The starting design is an antibody Fv with no reliably predicted position on its target, a YCII-related domain-containing protein from Pseudomonadota. All structures and binding outcomes described here are computed predictions, not measurements.

Target sequence: MHIIFLRFGSNRAQASEHAAAHLQWIQQGISSGVFLLAGSLDQAQGGVVLATGIDRAEIERVVAEDPFVAHGIVDAEIRSITPARMAEGMAALLRDVDESAAAG

Starting design: VH: EVQLVQSGAEVKKPGSSVKVSCKASGGTFSNYAYSWVRQAPGQGLEWMGGIFPLLGTTNYAQKFQGRVTITADESTSTAYMELSSLRSEDTAVYYCARGLGAYLSPYSWGQGTLVTVSS VL: NFMLTQPHSVSESPGKTVTISCTRSSGKIYWYPVYWYQQRPGSAPTTVIYRNRSGASGVPDRFSGSIDSSSNSASLTISGLKTEDEADYYCQSSDSPGYILVFGGGTKLTVL

Predicted starting complex, target first:
Amino acid sequence: MHIIFLRFGSNRAQASEHAAAHLQWIQQGISSGVFLLAGSLDQAQGGVVLATGIDRAEIERVVAEDPFVAHGIVDAEIRSITPARMAEGMAALLRDVDESAAAG
Amino acid sequence: EVQLVQSGAEVKKPGSSVKVSCKASGGTFSNYAYSWVRQAPGQGLEWMGGIFPLLGTTNYAQKFQGRVTITADESTSTAYMELSSLRSEDTAVYYCARGLGAYLSPYSWGQGTLVTVSS
Amino acid sequence: NFMLTQPHSVSESPGKTVTISCTRSSGKIYWYPVYWYQQRPGSAPTTVIYRNRSGASGVPDRFSGSIDSSSNSASLTISGLKTEDEADYYCQSSDSPGYILVFGGGTKLTVL
């Protein structure tokens, strides 16, 4: 699972020019099942994305293709975690939670 | 250790139905997704559909939509696949498989069940 | 819908390295993890690679997986080929969130 912080950077003023392409990037992530949630950070500091189902190398590529990242509108920080405890129903959404990683 | 044990071989007539069982052991049954994959003689692997028992959600390949029904019984740790309106082209080995979690992609495989459809 | 295209067959000598390709027809491959399965004649398939590059339990590390975004393809690489590696190999991927799974057509590996 990955927590992706997308904090506004030096080219923030260009956001309106790339907003439609950024939303398409978010929609691709949601429809693929990789993005579980996309939202805003408090005090207009930028956004956050929760991702699952792909490993660190793939999520880095996915994030680099965000038009906001590519144009310096946001600076991305990716925090990868191994989920250990979760609410009922969350395991179905995470897709790659493997409590028994070598089962079989 | 994960084991998926399928029901025995079946011989069916065209137009009938078959129901194959897959008894799972190892881990909590409902925490894993189960897929059904078939292989006709001399052919490749073909995904039919799958189930995630925790949520009861099912997914079917378009080719089998309307003919296949996939179910699960948590009390017996058993997944089922029923294929109706059988034709000779449905002669195949039918595999059940279990994912690593909620993901339908196979990780552990059953031994396979031969279903022969002949007139 | 999408397709996964594999070569029909590949061959190589014992001790050498072979690569089996798997090309996705639509959708960016790095959104959709690729799995690889080995099937010997008369046997059920077994998983050798899961989620692009992870070796399945009990699989020798001479089996490796990779993906390439520019060609939109996955690869299974088998180094130090042994006669026991002679089998059919299938790739598999999805088009989530619908969880529709697709297998490649399979590749027959011959070790000569």

Residues are numbered sequentially along each chain, not by an antibody scheme. Each mutant is compared with the parent sequence, the best design so far.

## Light-chain Y30P/Y32R

Both tyrosines sit in CDR-L1, their contacts unknown. Suppose light-chain Y30P/Y32R were introduced. What would happen to binding?

It would probably weaken, and the pose stays uncertain. Losing aromatic surface or constraining the loop with proline may be responsible.

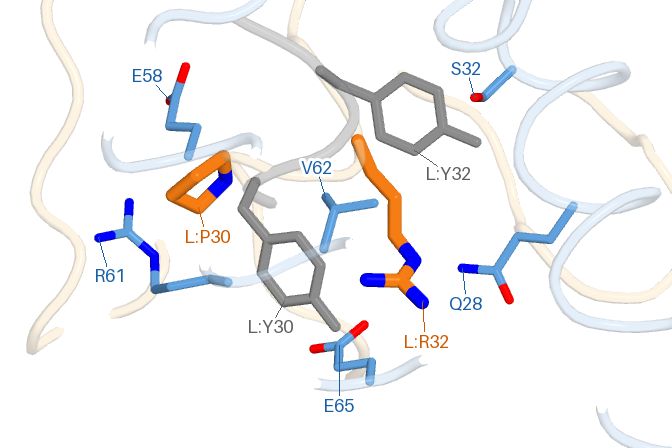
Light-chain Y30P/Y32R, with old side chains gray, new ones orange, and target Q28, S32, E58, R61, V62 and E65 blue. Only one of the repeated predictions is pictured each time, with dashes for its possible hydrogen bonds; the text goes by what most predictions agree on, which may be fewer bonds.

## Light-chain S54K

This CDR-L2 serine likewise has no known partners. Does light-chain S54K undermine the parent sequence?

No, predicted binding improves, and the replacement is carried forward. The antibody now takes a defined pose, although the lysine makes no consistent contact that would explain the gain.

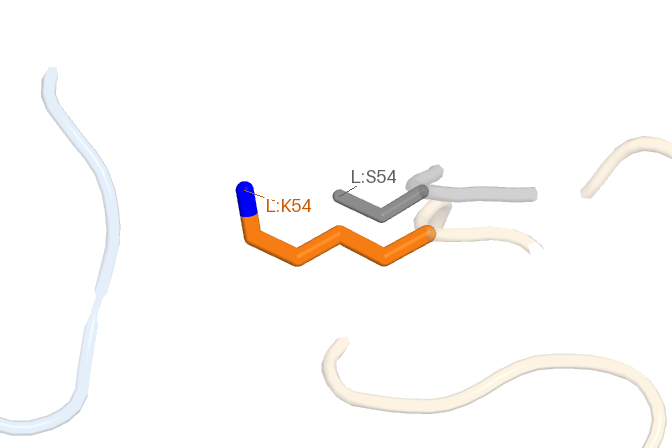
Light-chain S54K, with no target residue near enough to draw.

## Heavy-chain L100N

In CDR-H3, L100 only grazes target A102. Could you tell me whether heavy-chain L100N improves affinity?

No, predicted affinity drops, and the pose becomes uncertain. Asparagine is similar in size but polar, so the position may need a hydrophobic side chain.

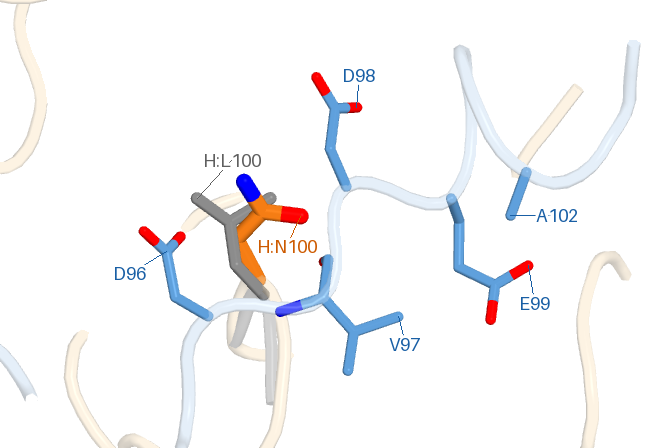
Heavy-chain L100N beside target D96, V97, D98, E99 and A102.

## Heavy-chain G27N/L54M with light-chain Y32K

Heavy-chain G27 in CDR-H1 has no regular partner, and L54 in CDR-H2 brushes target A92. Light-chain Y32 hydrogen-bonds to target Q28 and rests against S32. Suppose they became asparagine, methionine and lysine, respectively. How would binding respond?

It would probably weaken. No dependable pose remains. Losing the tyrosine's contacts is a plausible cause, but the replacements cannot be judged separately.

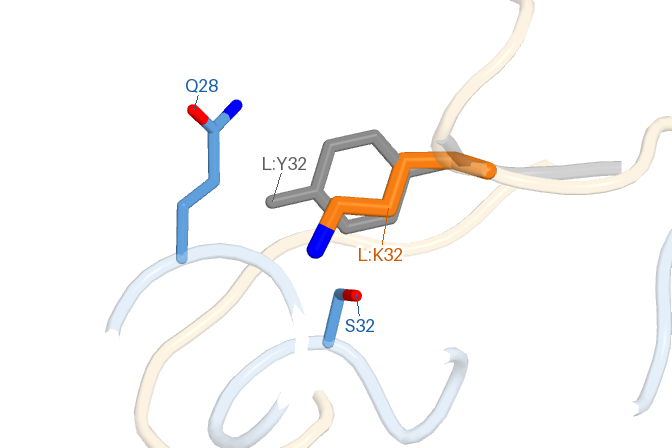
Light-chain Y32K beside target Q28 and S32.

## Light-chain W31F/R53Y

W31 in CDR-L1 nestles against target Q28, G29, S32, V34, F35 and V62, while R53 in CDR-L2 forms salt bridges with target D55 and E58. Does light-chain W31F/R53Y undermine this arrangement?

Yes, modelled binding weakens, and the pose is unresolved. A smaller ring may cover the patch less well, and tyrosine cannot form salt bridges; either could matter.

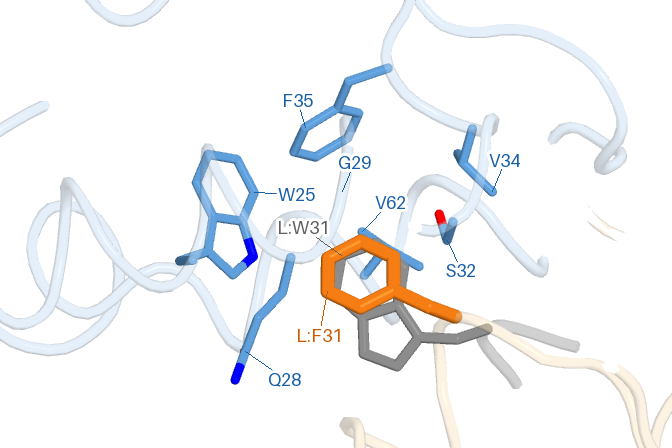
Light-chain W31F among target W25, Q28, G29, S32, V34, F35 and V62.

## Light-chain W31V

Here the same tryptophan, lying against target Q28, G29, V62 and their neighbors, changes alone. Would you expect light-chain W31V to improve affinity?

No, predicted affinity falls sharply, and the antibody cannot be placed reliably. Valine is hydrophobic but small, which suggests that this patch needs the breadth of the indole ring.

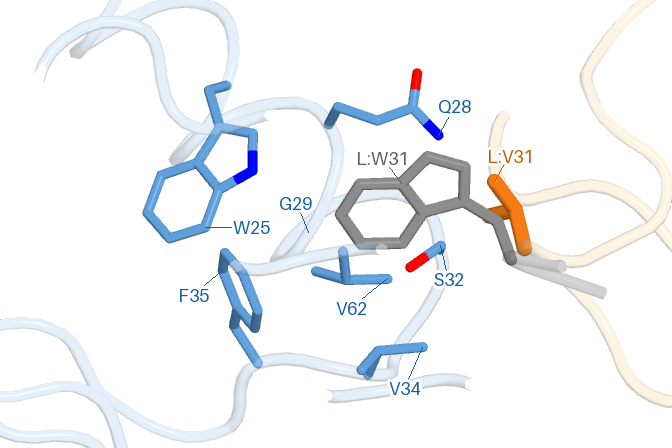
Light-chain W31V laid onto the parent's pose, with target W25, Q28, G29, S32, V34, F35 and V62.

## Heavy-chain A102R/Y103F

In CDR-H3, A102 just reaches target A92 and L93, and Y103 leans on target D96. Suppose heavy-chain A102R/Y103F were introduced. What would happen to binding?

It would likely improve greatly, and both replacements join the parent sequence. The arginine hydrogen-bonds to target T52 and the G33 backbone while lying against L93. The phenylalanine meets target G33 and G53, and light-chain W31 trades target S32 for W25. Arginine's reach and hydrogen-bonding tip probably help, though its share of the gain is unknown.

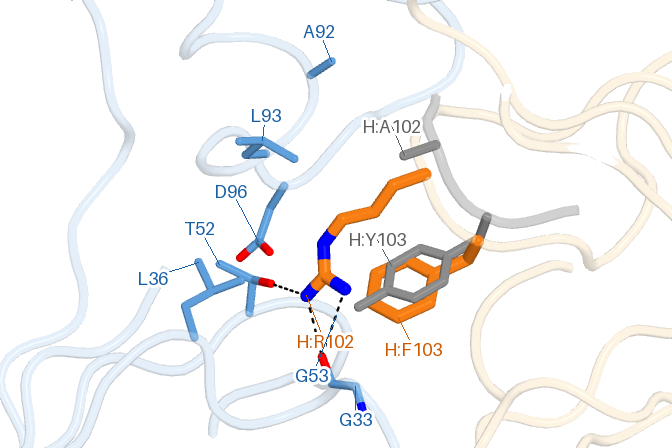
Heavy-chain A102R/Y103F with target G33, L36, T52, G53, A92, L93 and D96.

## Light-chain Y30W/S94R/P97N

Y30 in CDR-L1 lies along target helix residues E58, R61, V62 and E65, hydrogen-bonding to E65. In CDR-L3, S94 has no lasting contact and P97 skims target S31. Does light-chain Y30W/S94R/P97N undermine what the parent sequence does well?

No, it builds on it in the prediction, and all three are kept. The tryptophan retains target E58, R61 and E65, including the hydrogen bond. The arginine brushes target S32, and the asparagine S31 and S32. Heavy-chain F52 and R102 also gain contacts with target A92. A subtle reseating may explain the benefit, but no single replacement can take the credit.

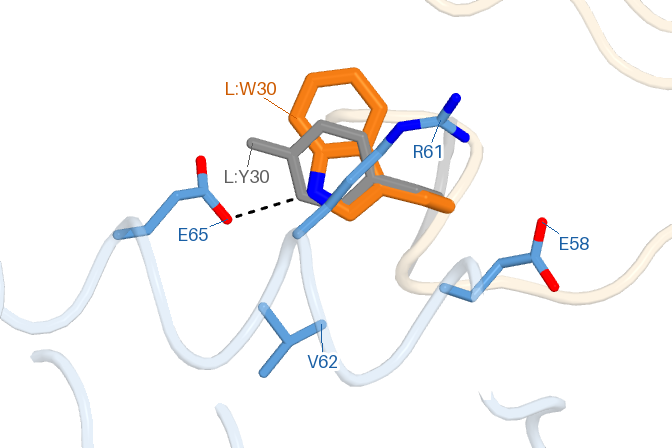
Light-chain Y30W against target E58, R61, V62 and E65.

## Light-chain W31R/N97I

Light-chain W31 now contacts target W25, Q28, G29, V34, F35 and V62 and hydrogen-bonds to E65, while light-chain N97 grazes target S31 and S32. Could you say whether W31R/N97I improves affinity?

No, computed affinity drops steeply, leaving no trustworthy pose. Charged, flexible arginine probably suits this largely nonpolar patch poorly, though the isoleucine may contribute.

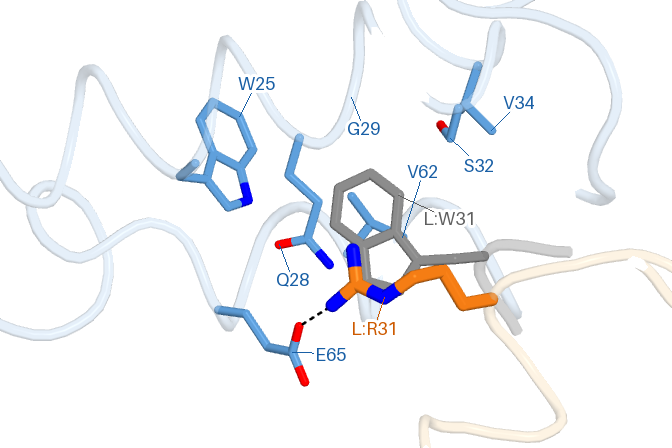
Light-chain W31R among target W25, Q28, G29, S32, V34, V62 and E65.

## Heavy-chain L100I

Heavy-chain L100 now rests on target loop residues V97 and D98. Suppose it became isoleucine. What would binding do?

It would likely improve, so L100I is carried forward. The isoleucine spans target R95, D96, V97 and D98. Heavy-chain Y32 gains a hydrogen bond to target R95, and heavy-chain F52 and R102 reach target L93 and L36, respectively, although some packing elsewhere is lost. Given the asparagine result, the position seems to favor a hydrophobic residue, with branching near the backbone fitting better.

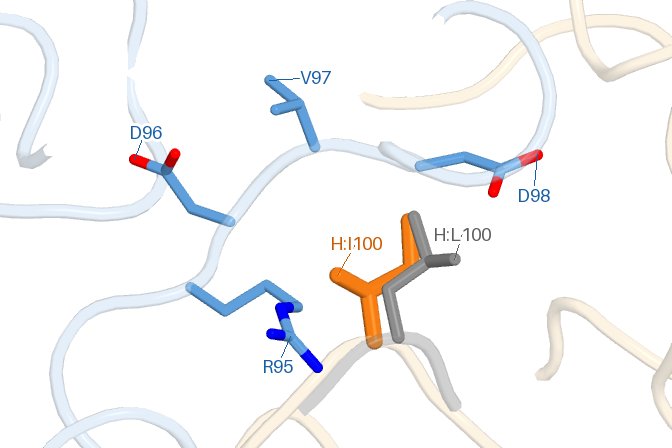
Heavy-chain L100I along target R95, D96, V97 and D98.

## Heavy-chain I100L with light-chain W30Y

Heavy-chain I100 covers target R95 through D98, and light-chain W30 lies on target E58, R61, V62 and E65. Does returning them to leucine and tyrosine undermine the parent sequence?

Yes, binding is predicted to weaken. The leucine gives up target R95 and D96, and light-chain K28 loses its salt bridge with target E65. The tyrosine keeps the helix contacts and adds a hydrogen bond to E65, making leucine the likelier cause, though this pair cannot prove it.

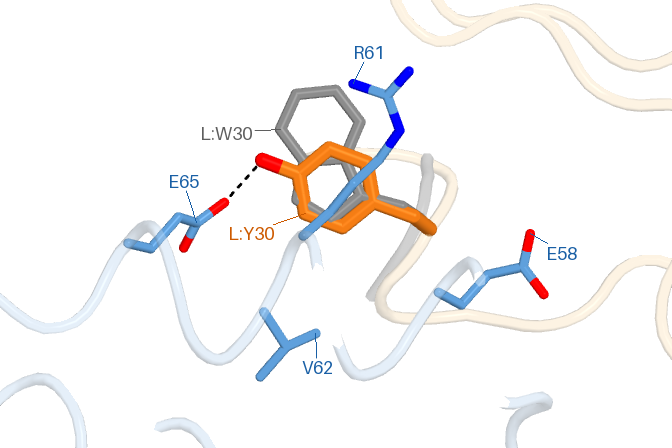
Light-chain W30Y beside target E58, R61, V62 and E65.

## Heavy-chain Y107R

Y107 in CDR-H3 sits against target D98 and hydrogen-bonds to it. Can you tell whether heavy-chain Y107R improves affinity?

No, predicted affinity is about steady, and the tyrosine stays. Arginine keeps the packing and forms a salt bridge with target D98, which light-chain Y50 and S57 now contact too. The cost of desolvating the charges may offset their attraction.

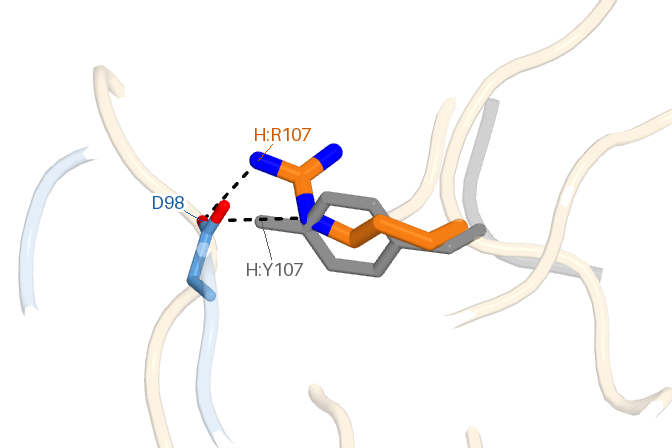
Heavy-chain Y107R beside target D98.

## Heavy-chain L54F with light-chain W31R/G98N

Heavy-chain L54 skims target G89 and A92. Light-chain W31 contacts target W25, Q28, G29, V62 and E65, and light-chain G98 in CDR-L3 shares a backbone hydrogen bond with target S31. Suppose they became phenylalanine, arginine and asparagine, respectively. What would happen to binding?

It would probably weaken severely. The phenylalanine settles against target G89, A92 and L93, and the arginine hydrogen-bonds to target Q28 and takes over the E65 salt bridge from light-chain K28. These gains apparently cannot repay losing the tryptophan's packing and the glycine's backbone bond.

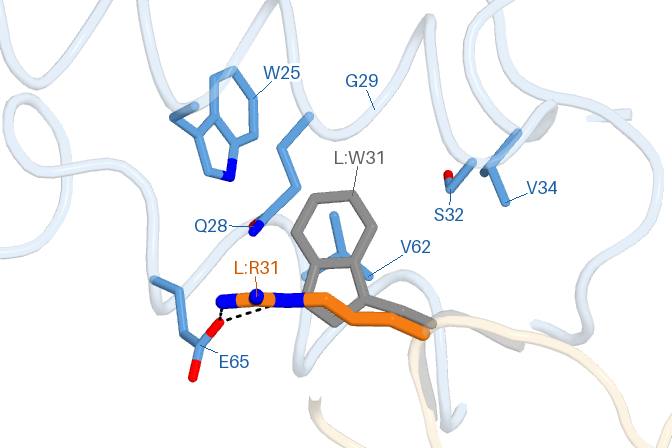
Light-chain W31R with target W25, Q28, G29, S32, V34, V62 and E65.

## Light-chain W31S

Light-chain W31 bridges target helices, touching W25, Q28 and G29 on one and V62 and E65 on the other. Does W31S undermine the parent sequence?

Yes, modelled binding is far weaker. Serine only brushes target S32, V34, V62 and E65, and the light-chain K28 salt bridge and G98 backbone bond disappear. As with valine, a small residue seems unable to fill the space.

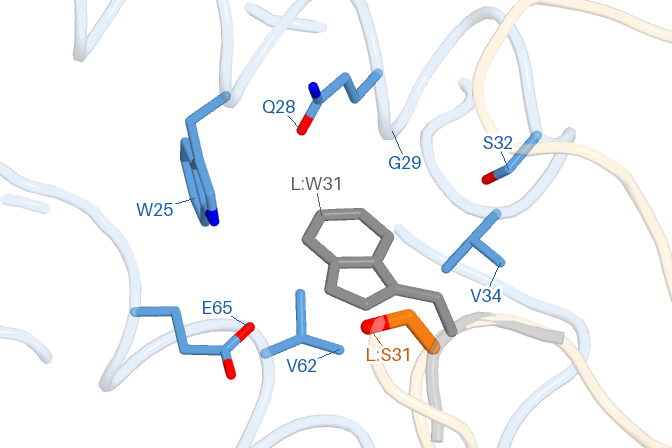
Light-chain W31S among target W25, Q28, G29, S32, V34, V62 and E65.

## Light-chain W30Y

Light-chain W30, resting on target E58, R61, V62 and E65, now changes alone. Could you tell me whether W30Y improves affinity?

No, predicted affinity is essentially unchanged, and the tryptophan stays. Tyrosine covers the same residues and hydrogen-bonds to target E65, while light-chain K28 loses its packing there. Either ring seems adequate, which points to heavy-chain I100L as the cost in the earlier pair.

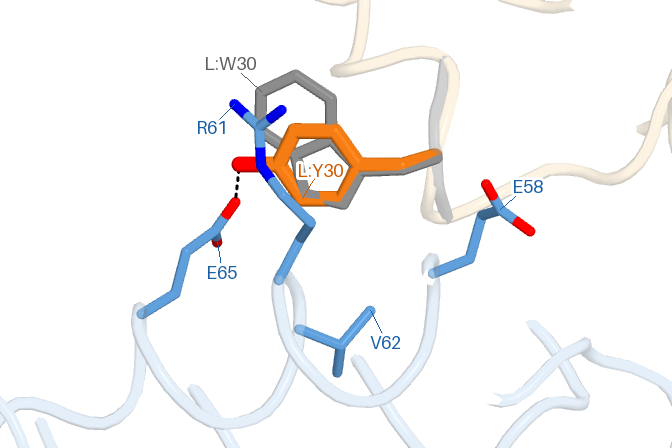
Light-chain W30Y against target E58, R61, V62 and E65.

## What this target wants

The best design carries heavy-chain L100I/A102R/Y103F and light-chain Y30W/S54K/S94R/P97N. It has a confidently modelled interface and is predicted to bind far better than the start.

Final design: VH: EVQLVQSGAEVKKPGSSVKVSCKASGGTFSNYAYSWVRQAPGQGLEWMGGIFPLLGTTNYAQKFQGRVTITADESTSTAYMELSSLRSEDTAVYYCARGIGRFLSPYSWGQGTLVTVSS VL: NFMLTQPHSVSESPGKTVTISCTRSSGKIWWYPVYWYQQRPGSAPTTVIYRNRKGASGVPDRFSGSIDSSSNSASLTISGLKTEDEADYYCQSRDSNGYILVFGGGTKLTVL

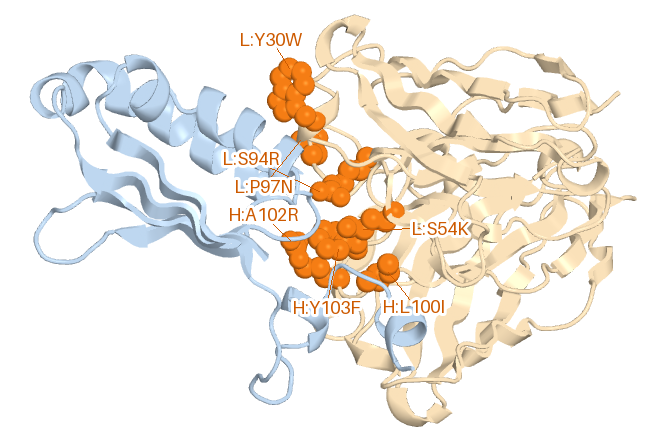
The final complex, with the target pale blue, the binder pale orange and side chains that differ from the start as orange spheres.

The predictions most clearly favor tryptophan at light-chain 31, between the target's helices, with tryptophan or tyrosine beside it at 30. On the heavy chain, they favor isoleucine at 100 against target R95 through D98, and arginine at 102 together with phenylalanine at 103 near target G33, T52, G53 and L93. Heavy-chain 107 accepts tyrosine or arginine.

Positive light-chain residues match the target's acidic surface in the final model: K28 pairs with target E65, R51 with D55 and D96, R53 with D55 and E58, and K54 with D55.

The predictions disfavor small residues at light-chain 31 and asparagine at heavy-chain 100. They also caution against arginine at light-chain 31 and against replacing light-chain Y32, R53 or G98, although those changes appear only in combination with others.